Designing a nanobody against a Xanthomonadaceae nucleotidyltransferase domain

A phenylalanine in a target loop is the most distinctive residue of this site, with five residues of the starting nanobody gathered around it. The target is a polymerase beta nucleotidyltransferase domain-containing protein from Xanthomonadaceae. All structures and changes in binding described here are computed predictions, and none has been measured.

The target sequence is: MDLEVIEAVLLKWARQEPIIAKIHLFGSRLRGDHRPDSDIDIAVELDLSAAPGVDFSDGFATFSRYSEHWEAELAQRLPIPVDLEFYHGPEETPILHAGLERSGKLIYEKFR

The starting nanobody is: QVQLVESGGGLVQPGGSLRLSCAASGRGFEKNAINWVRQPPGKGLEWVSGISGDGNIAVYADSVEGRFTIIRDNDKKMVYLQMTSLKTEDTAVYYCAKDGPLILLYRKQLGSEGQGTQVTVSS

Here is the predicted structure of the unmutated complex.
């Protein structure tokens, strides 16, 4: 399954999830040095104004609530596992930020 | 400005109870929401519970709701996590944080945060 097909599936999924603000593809599949069994690495930014309930953790609690469900949904649509990671900018998620700066690709933005 | 130190972990049997403590030093503790997070063996950081600065609003992960209770005492600068009906899945290092939980992980990678408190649920 090539990268363009993976991106199309992820875009369709993200459009159905009102609390997703942005999705970034990264990791070995974007670089092209992946193994056939490598996970699809996705960084997710949230629109907390669309999320139910109270969140004292800048979105980490909200992400934790939904991430397992989202991975299960994507497993029905893709033959390769998706690894979702929570991204909240350079100050709160500096390690992931550095990875995205090196080799990330923004593939979905809710309010573009 | 606020430093947080965890304690109260230990070895318990399934179904047991344990109370974790989070002691604060420095200024501004009562203005900050506090979160408990945990890191199970070989896994990433998992959010557990949060409490507002005045203690009036508490929130919980689905996996612990009904079993864990977060409480704060602003006069003593303490936050507690009362855990009951413990399961083997609750085995983890537990941390308390006033900031977002991911910055806690970053600071730990640099060696600049505390050790957390180990909870082990095992027969």

Numbering runs sequentially along each chain and follows no antibody scheme. The loop phenylalanine is target Phe56, which meets binder Ala33, Asn35, Ser52, Ile57 and Val59. Nearby, the helical target residue Phe60 lies against binder Trp47, Pro101 and Leu102. The nanobody's third hypervariable loop continues across target Glu92 to Ile95. Every replacement is made in the binder, on the best design so far, called the parent sequence.

The first design changes isoleucine 57 to alanine and glycine 100 to serine. Ile57 rests on target Phe56, while Gly100 only grazes target Ser57, Asp58 and Glu92. The pair is expected to improve binding, and both replacements enter the parent sequence. Ala57 still meets Phe56, Ser100 lies against Asp58 and hydrogen bonds to Glu92, and binder Val59 gains a contact with target Val54. A small hydroxyl plausibly suits this acidic patch, although this design cannot divide the credit between the replacements.

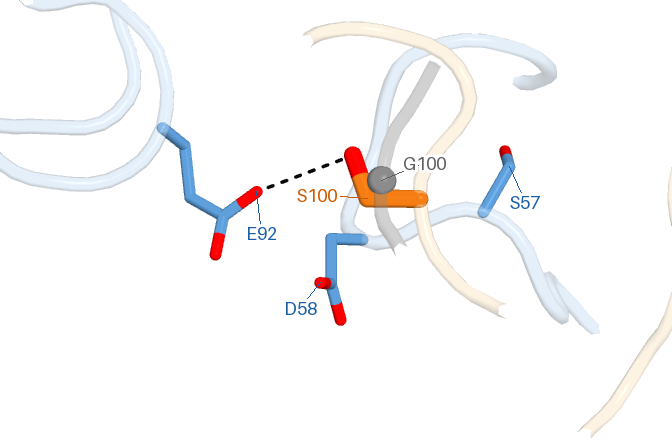
Glycine 100 to serine beside target Ser57, Asp58 and Glu92, with the old residue in gray, the new in orange and the target in blue. Here and below, any dashes link polar atoms that lie close in one sampled model; the text counts only contacts that most of the models share.

The next design combines asparagine 35 to tryptophan with tyrosine 106 to methionine. Asn35 hydrogen bonds to the backbone of target Phe56 and touches target Ser57, while Tyr106 covers target Pro94 and Ile95. In essence, the pair pushes predicted binding sharply downward, and the parent sequence stands. The variant cannot be placed reliably on the target. A bulky indole may not fit where the amide sat, but either replacement could contribute.

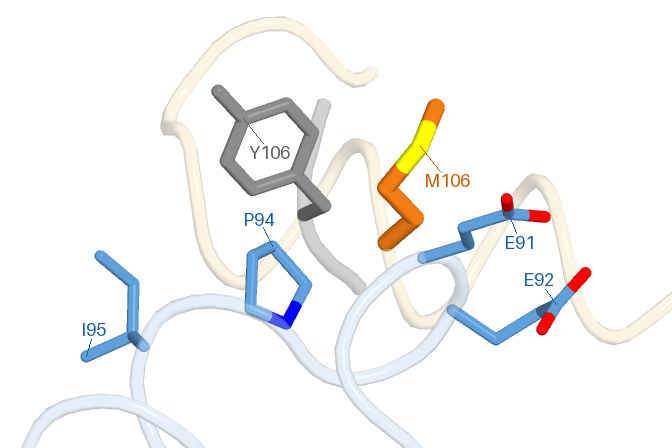
Tyrosine 106 to methionine, with target Glu91, Glu92, Pro94 and Ile95.

Changing lysine 108 to leucine alters a third-loop residue that has no persistent contact with the target. Examined in silico, the replacement looks like an improvement, and it is carried forward. Leu108 has no lasting target contact either, so the contacts do not explain why exchanging a charge for a hydrocarbon helps.

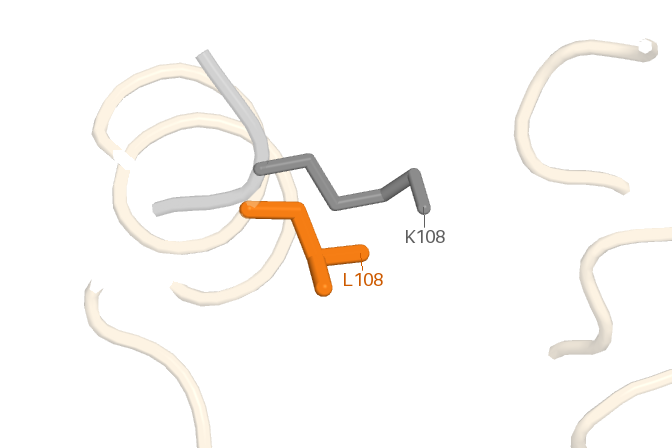
Lysine 108 to leucine, with no target residue near enough to be drawn.

In the same loop, leucine 105 to valine shortens a side chain that just brushes target Phe60. In this binder, the replacement does not appreciably alter predicted binding, and Leu105 is retained. Val105 makes fuller contact with the Phe60 ring, apparently without net benefit, which suggests that either aliphatic residue serves here.

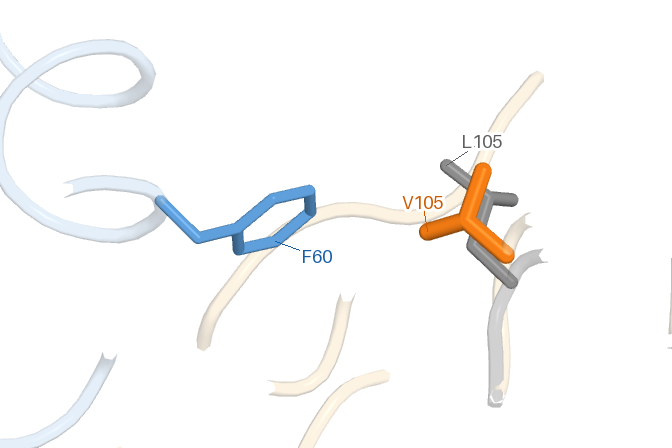
Leucine 105 to valine, with target Phe60.

Isoleucine 51 to methionine puts a flexible side chain in place of a branched one that has only marginal contact with target Phe56. The computed result points to no real difference in affinity, and the parent sequence is unchanged. Met51 is equally peripheral to Phe56, which may be why its shape matters little.

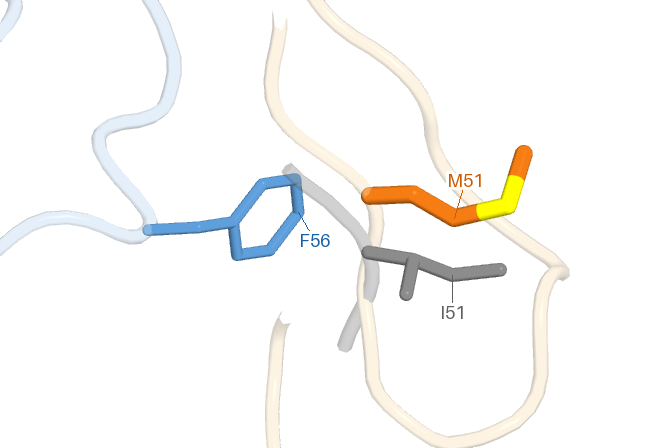
Isoleucine 51 to methionine, with target Phe56.

Asparagine 35 to valine replaces the amide that bonds to the backbone of target Phe56 and lies against target Ser57. This replacement is expected to weaken binding greatly, and it is set aside. No dependable bound arrangement emerges. The valine side chain cannot form a hydrogen bond, so loss of the polar link is a likely cause. Position 35 appears sensitive even without the bulk of tryptophan.

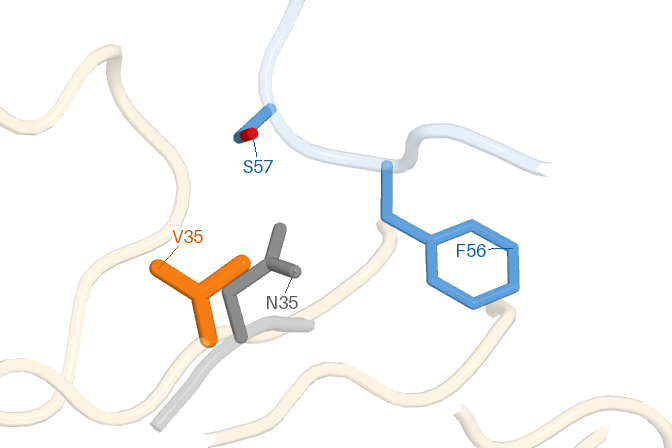
Asparagine 35 to valine, with target Phe56 and Ser57.

Another design returns serine 100 to glycine and changes glutamine 109 to lysine. Ser100 hydrogen bonds to target Glu92, and Gln109 leans on target Ile95. Taken together, the replacements drive modelled binding far downward, and neither is kept. Gly100 merely skims target Ser57, Lys109 still meets Ile95, and binder Val59 loses target Val54. Removing the hydroxyl is a plausible cause, although an effect of the new positive charge cannot be excluded.

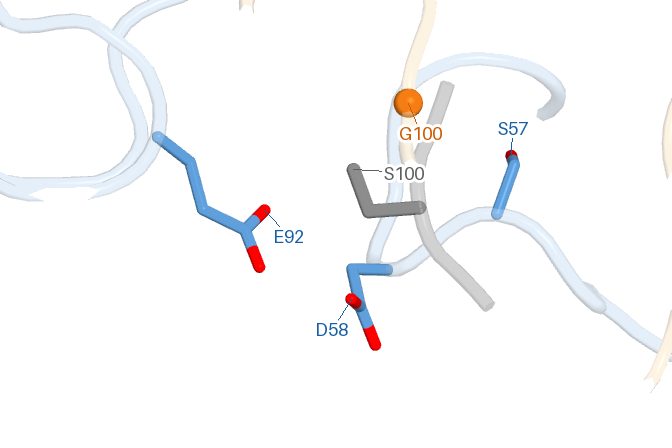
Serine 100 to glycine, with target Ser57, Asp58 and Glu92.

Proline 101 to phenylalanine alters a residue seated against target Ser57 and Phe60. Assessed computationally, this looks like a much poorer binder, so Pro101 stays. Phe101 keeps the contact with Phe60 but loses that with Ser57. The compact proline ring probably supplies a fit and a backbone restraint that an aromatic side chain cannot reproduce.

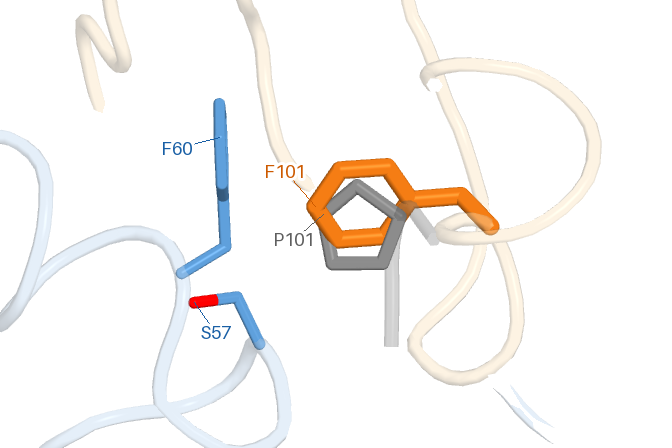
Proline 101 to phenylalanine, with target Ser57 and Phe60.

Alanine 57 to threonine adds a hydroxyl and a methyl group to a binder residue that touches target Phe56. In this nanobody, the replacement leaves predicted binding about level, and it is not adopted. Thr57 still meets Phe56, while binder Trp47 gains target Arg65 and binder Val59 loses target Val54. These shifts may offset one another.

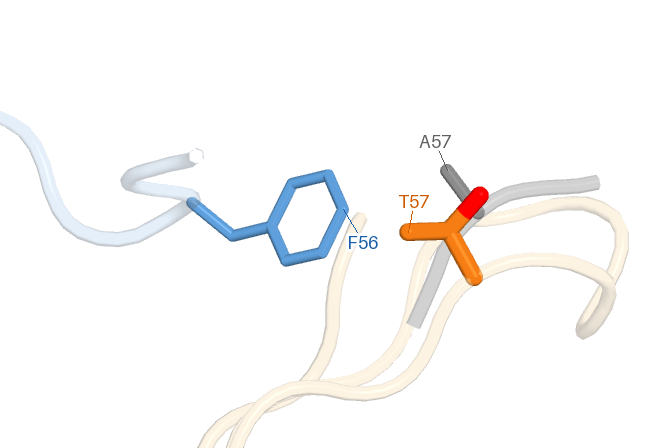
Alanine 57 to threonine, with target Phe56.

Glycine 50 to tyrosine is next paired with proline 101 to leucine. Gly50 lies at the fringe of target Phe56, and Pro101 contacts target Ser57 and Phe60. The likely reading of the prediction is a large loss of affinity, and the parent sequence remains. The modelled complex is too uncertain to assign new contacts. Tyrosine might crowd Phe56 and leucine might loosen the loop, but their effects cannot be separated.

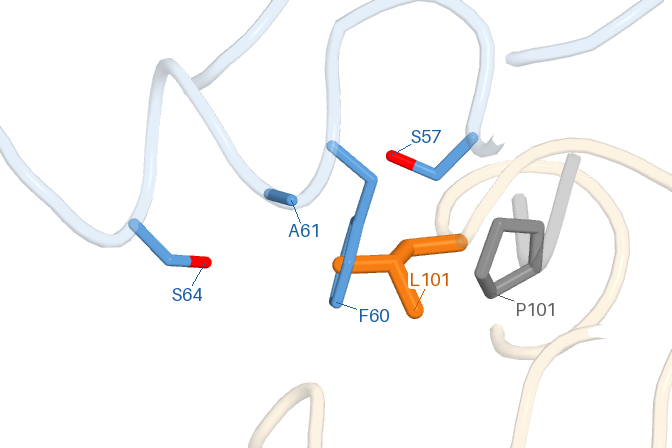
Proline 101 to leucine, with the variant superimposed on the parent's pose beside target Ser57, Phe60, Ala61 and Ser64.

Tyrosine 106 to leucine exchanges the aromatic ring over target Pro94 and Ile95 for a branched aliphatic group. The replacement is expected to strengthen binding, and it joins the parent sequence. Leu106 touches the same two helical residues. Both are nonpolar, so a smaller hydrocarbon may fit them more closely, with no hydroxyl to accommodate.

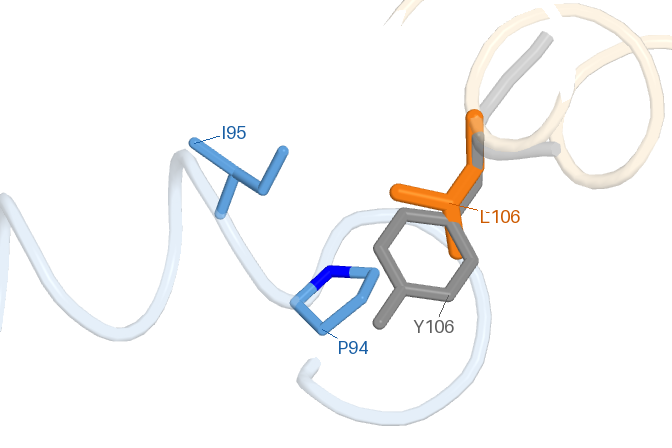
Tyrosine 106 to leucine, with target Pro94 and Ile95.

Serine 52 to isoleucine enlarges a residue that sits directly against target Phe56. In effect, this sends predicted binding steeply downward, and Ser52 is kept. Ile52 still touches Phe56, but binder Ala33 no longer does. The added bulk probably displaces the ring from its seat, outweighing any benefit of a more hydrophobic neighbour.

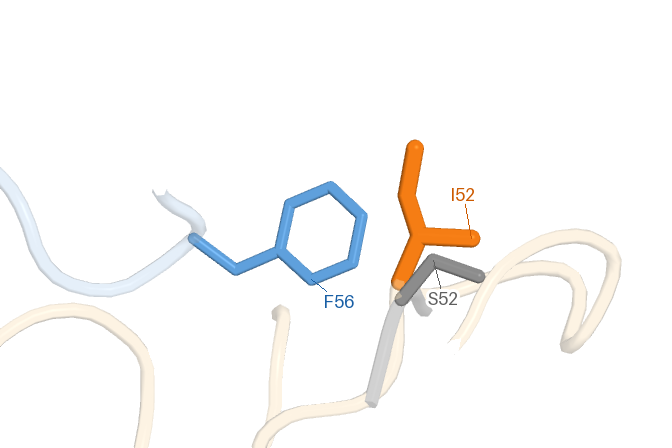
Serine 52 to isoleucine, with target Phe56.

Asparagine 35 to glutamate places a longer, charged side chain where the amide bonds to the target Phe56 backbone and meets target Ser57. Tested in silico, the design appears markedly inferior, and it is discarded. Glu35 touches Phe56 without the hydrogen bond or the Ser57 contact. Binder Gln109 gains target Ile95, but binder Ala57 and Leu102 lose target Phe56 and Thr93, respectively. A carboxylate cannot donate a hydrogen bond, and the variants at this position together suggest a need for a compact donor.

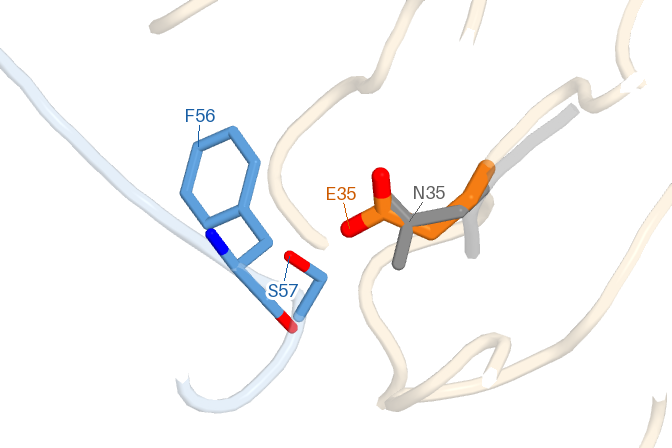
Asparagine 35 to glutamate, with target Phe56 and Ser57.

Serine 52 to tyrosine offers target Phe56 an aromatic neighbour in place of the small side chain it rests against. In this binder, the replacement greatly reduces modelled binding, and the parent sequence stands. No trustworthy placement is found, so new contacts are unknown. As with isoleucine, a lack of room is the likely explanation.

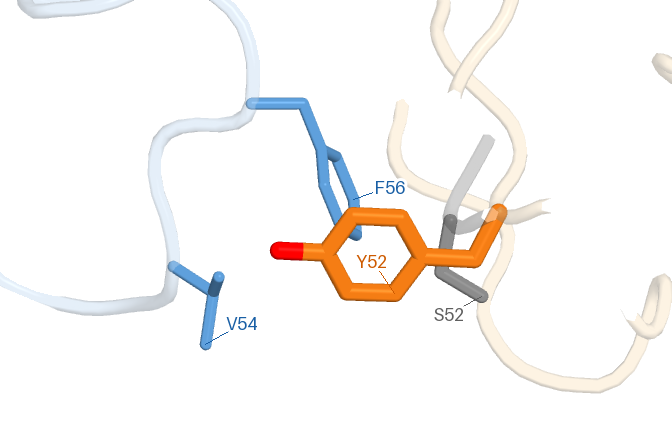
Serine 52 to tyrosine, with target Val54 and Phe56.

Proline 101 to glycine removes the ring that lies against target Ser57 and Phe60. The calculation suggests a substantial loss in affinity, and the replacement is not taken up. Gly101 holds no stable target contact, and neighbouring Leu102 loses target Thr93. Since both a larger and a smaller residue fare poorly, the particular shape and rigidity of proline seem to matter.

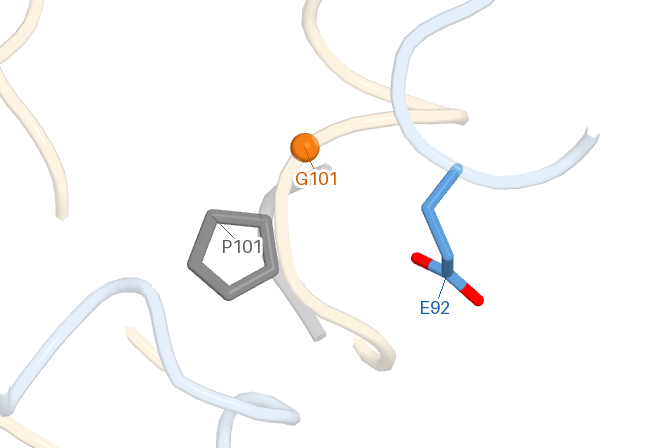
Proline 101 to glycine, with the parent binder superimposed on the new pose beside target Glu92.

Serine 100 to glycine is now made alone, in a parent sequence where Ser100 only lightly contacts target Ser57, Asp58 and Glu92. The reversion is expected to weaken binding considerably, so serine remains. Gly100 grazes target Phe56, Ser57 and Asp58, and binder Leu102 loses target Phe60. This isolates a contribution from serine even where its earlier hydrogen bond is not evident, perhaps because glycine leaves the loop too flexible.

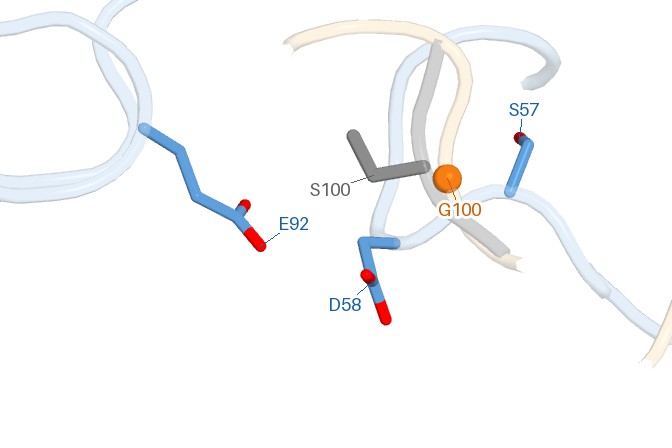
Serine 100 to glycine, shown beside target Ser57, Asp58 and Glu92.

A further design joins isoleucine 51 to leucine with serine 100 to arginine. Ile51 scarcely reaches target Phe56, and Ser100 skirts target Ser57, Asp58 and Glu92. Overall, the pair moves predicted binding downward, and neither replacement is retained. Leu51 remains marginal to Phe56, while Arg100 lies along Glu92 and forms a salt bridge with it. The cost of confining a long, charged side chain may exceed that reward, although Leu51 could also contribute.

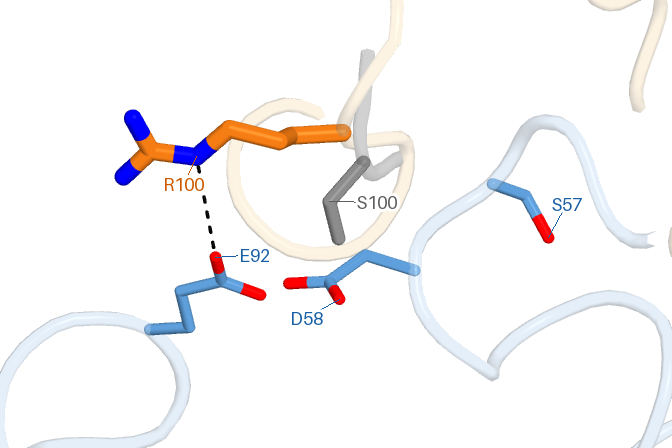
Serine 100 to arginine, with target Ser57, Asp58 and Glu92.

The best design overall carries isoleucine 57 to alanine, glycine 100 to serine, tyrosine 106 to leucine and lysine 108 to leucine. It is predicted to bind far better than the starting nanobody, with moderate confidence in the modelled interface.

Its sequence is: QVQLVESGGGLVQPGGSLRLSCAASGRGFEKNAINWVRQPPGKGLEWVSGISGDGNAAVYADSVEGRFTIIRDNDKKMVYLQMTSLKTEDTAVYYCAKDSPLILLLRLQLGSEGQGTQVTVSS

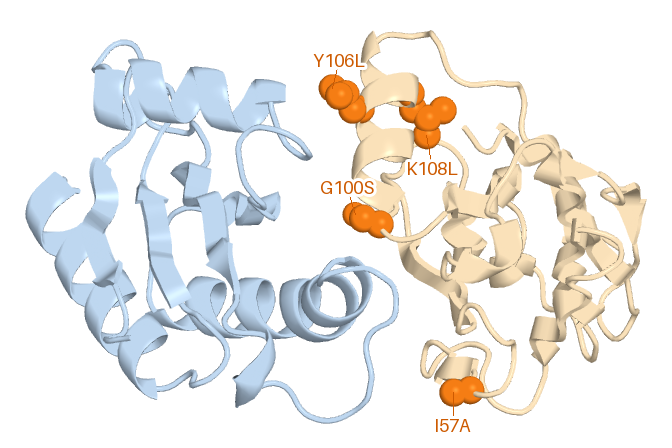
The whole final complex, with the target in pale blue, the binder in pale orange and the side chains that differ from the start as orange spheres.

The predictions favor a binder that surrounds target Phe56 with modest side chains, namely Ala33, Ser52, Ala57 and Val59, while Asn35 hydrogen bonds to its backbone. Target Phe60 is met by the nonpolar binder residues Leu45, Trp47, Pro101 and Leu102, the last of which also reaches target Phe86, His88, Glu92 and Thr93. Binder Leu106 covers target Pro94 and Ile95, with binder Leu110 joining it on Ile95. Serine is preferred at binder position 100, beside the acidic patch, and leucine at 108 for reasons the contacts do not reveal.

Binder positions 51, 57 and 105 appear to tolerate modest changes. The predictions argue against adding bulk at 52, replacing Asn35 or Pro101, or leaving glycine at 100, and they give no support to arginine at 100 despite its salt bridge.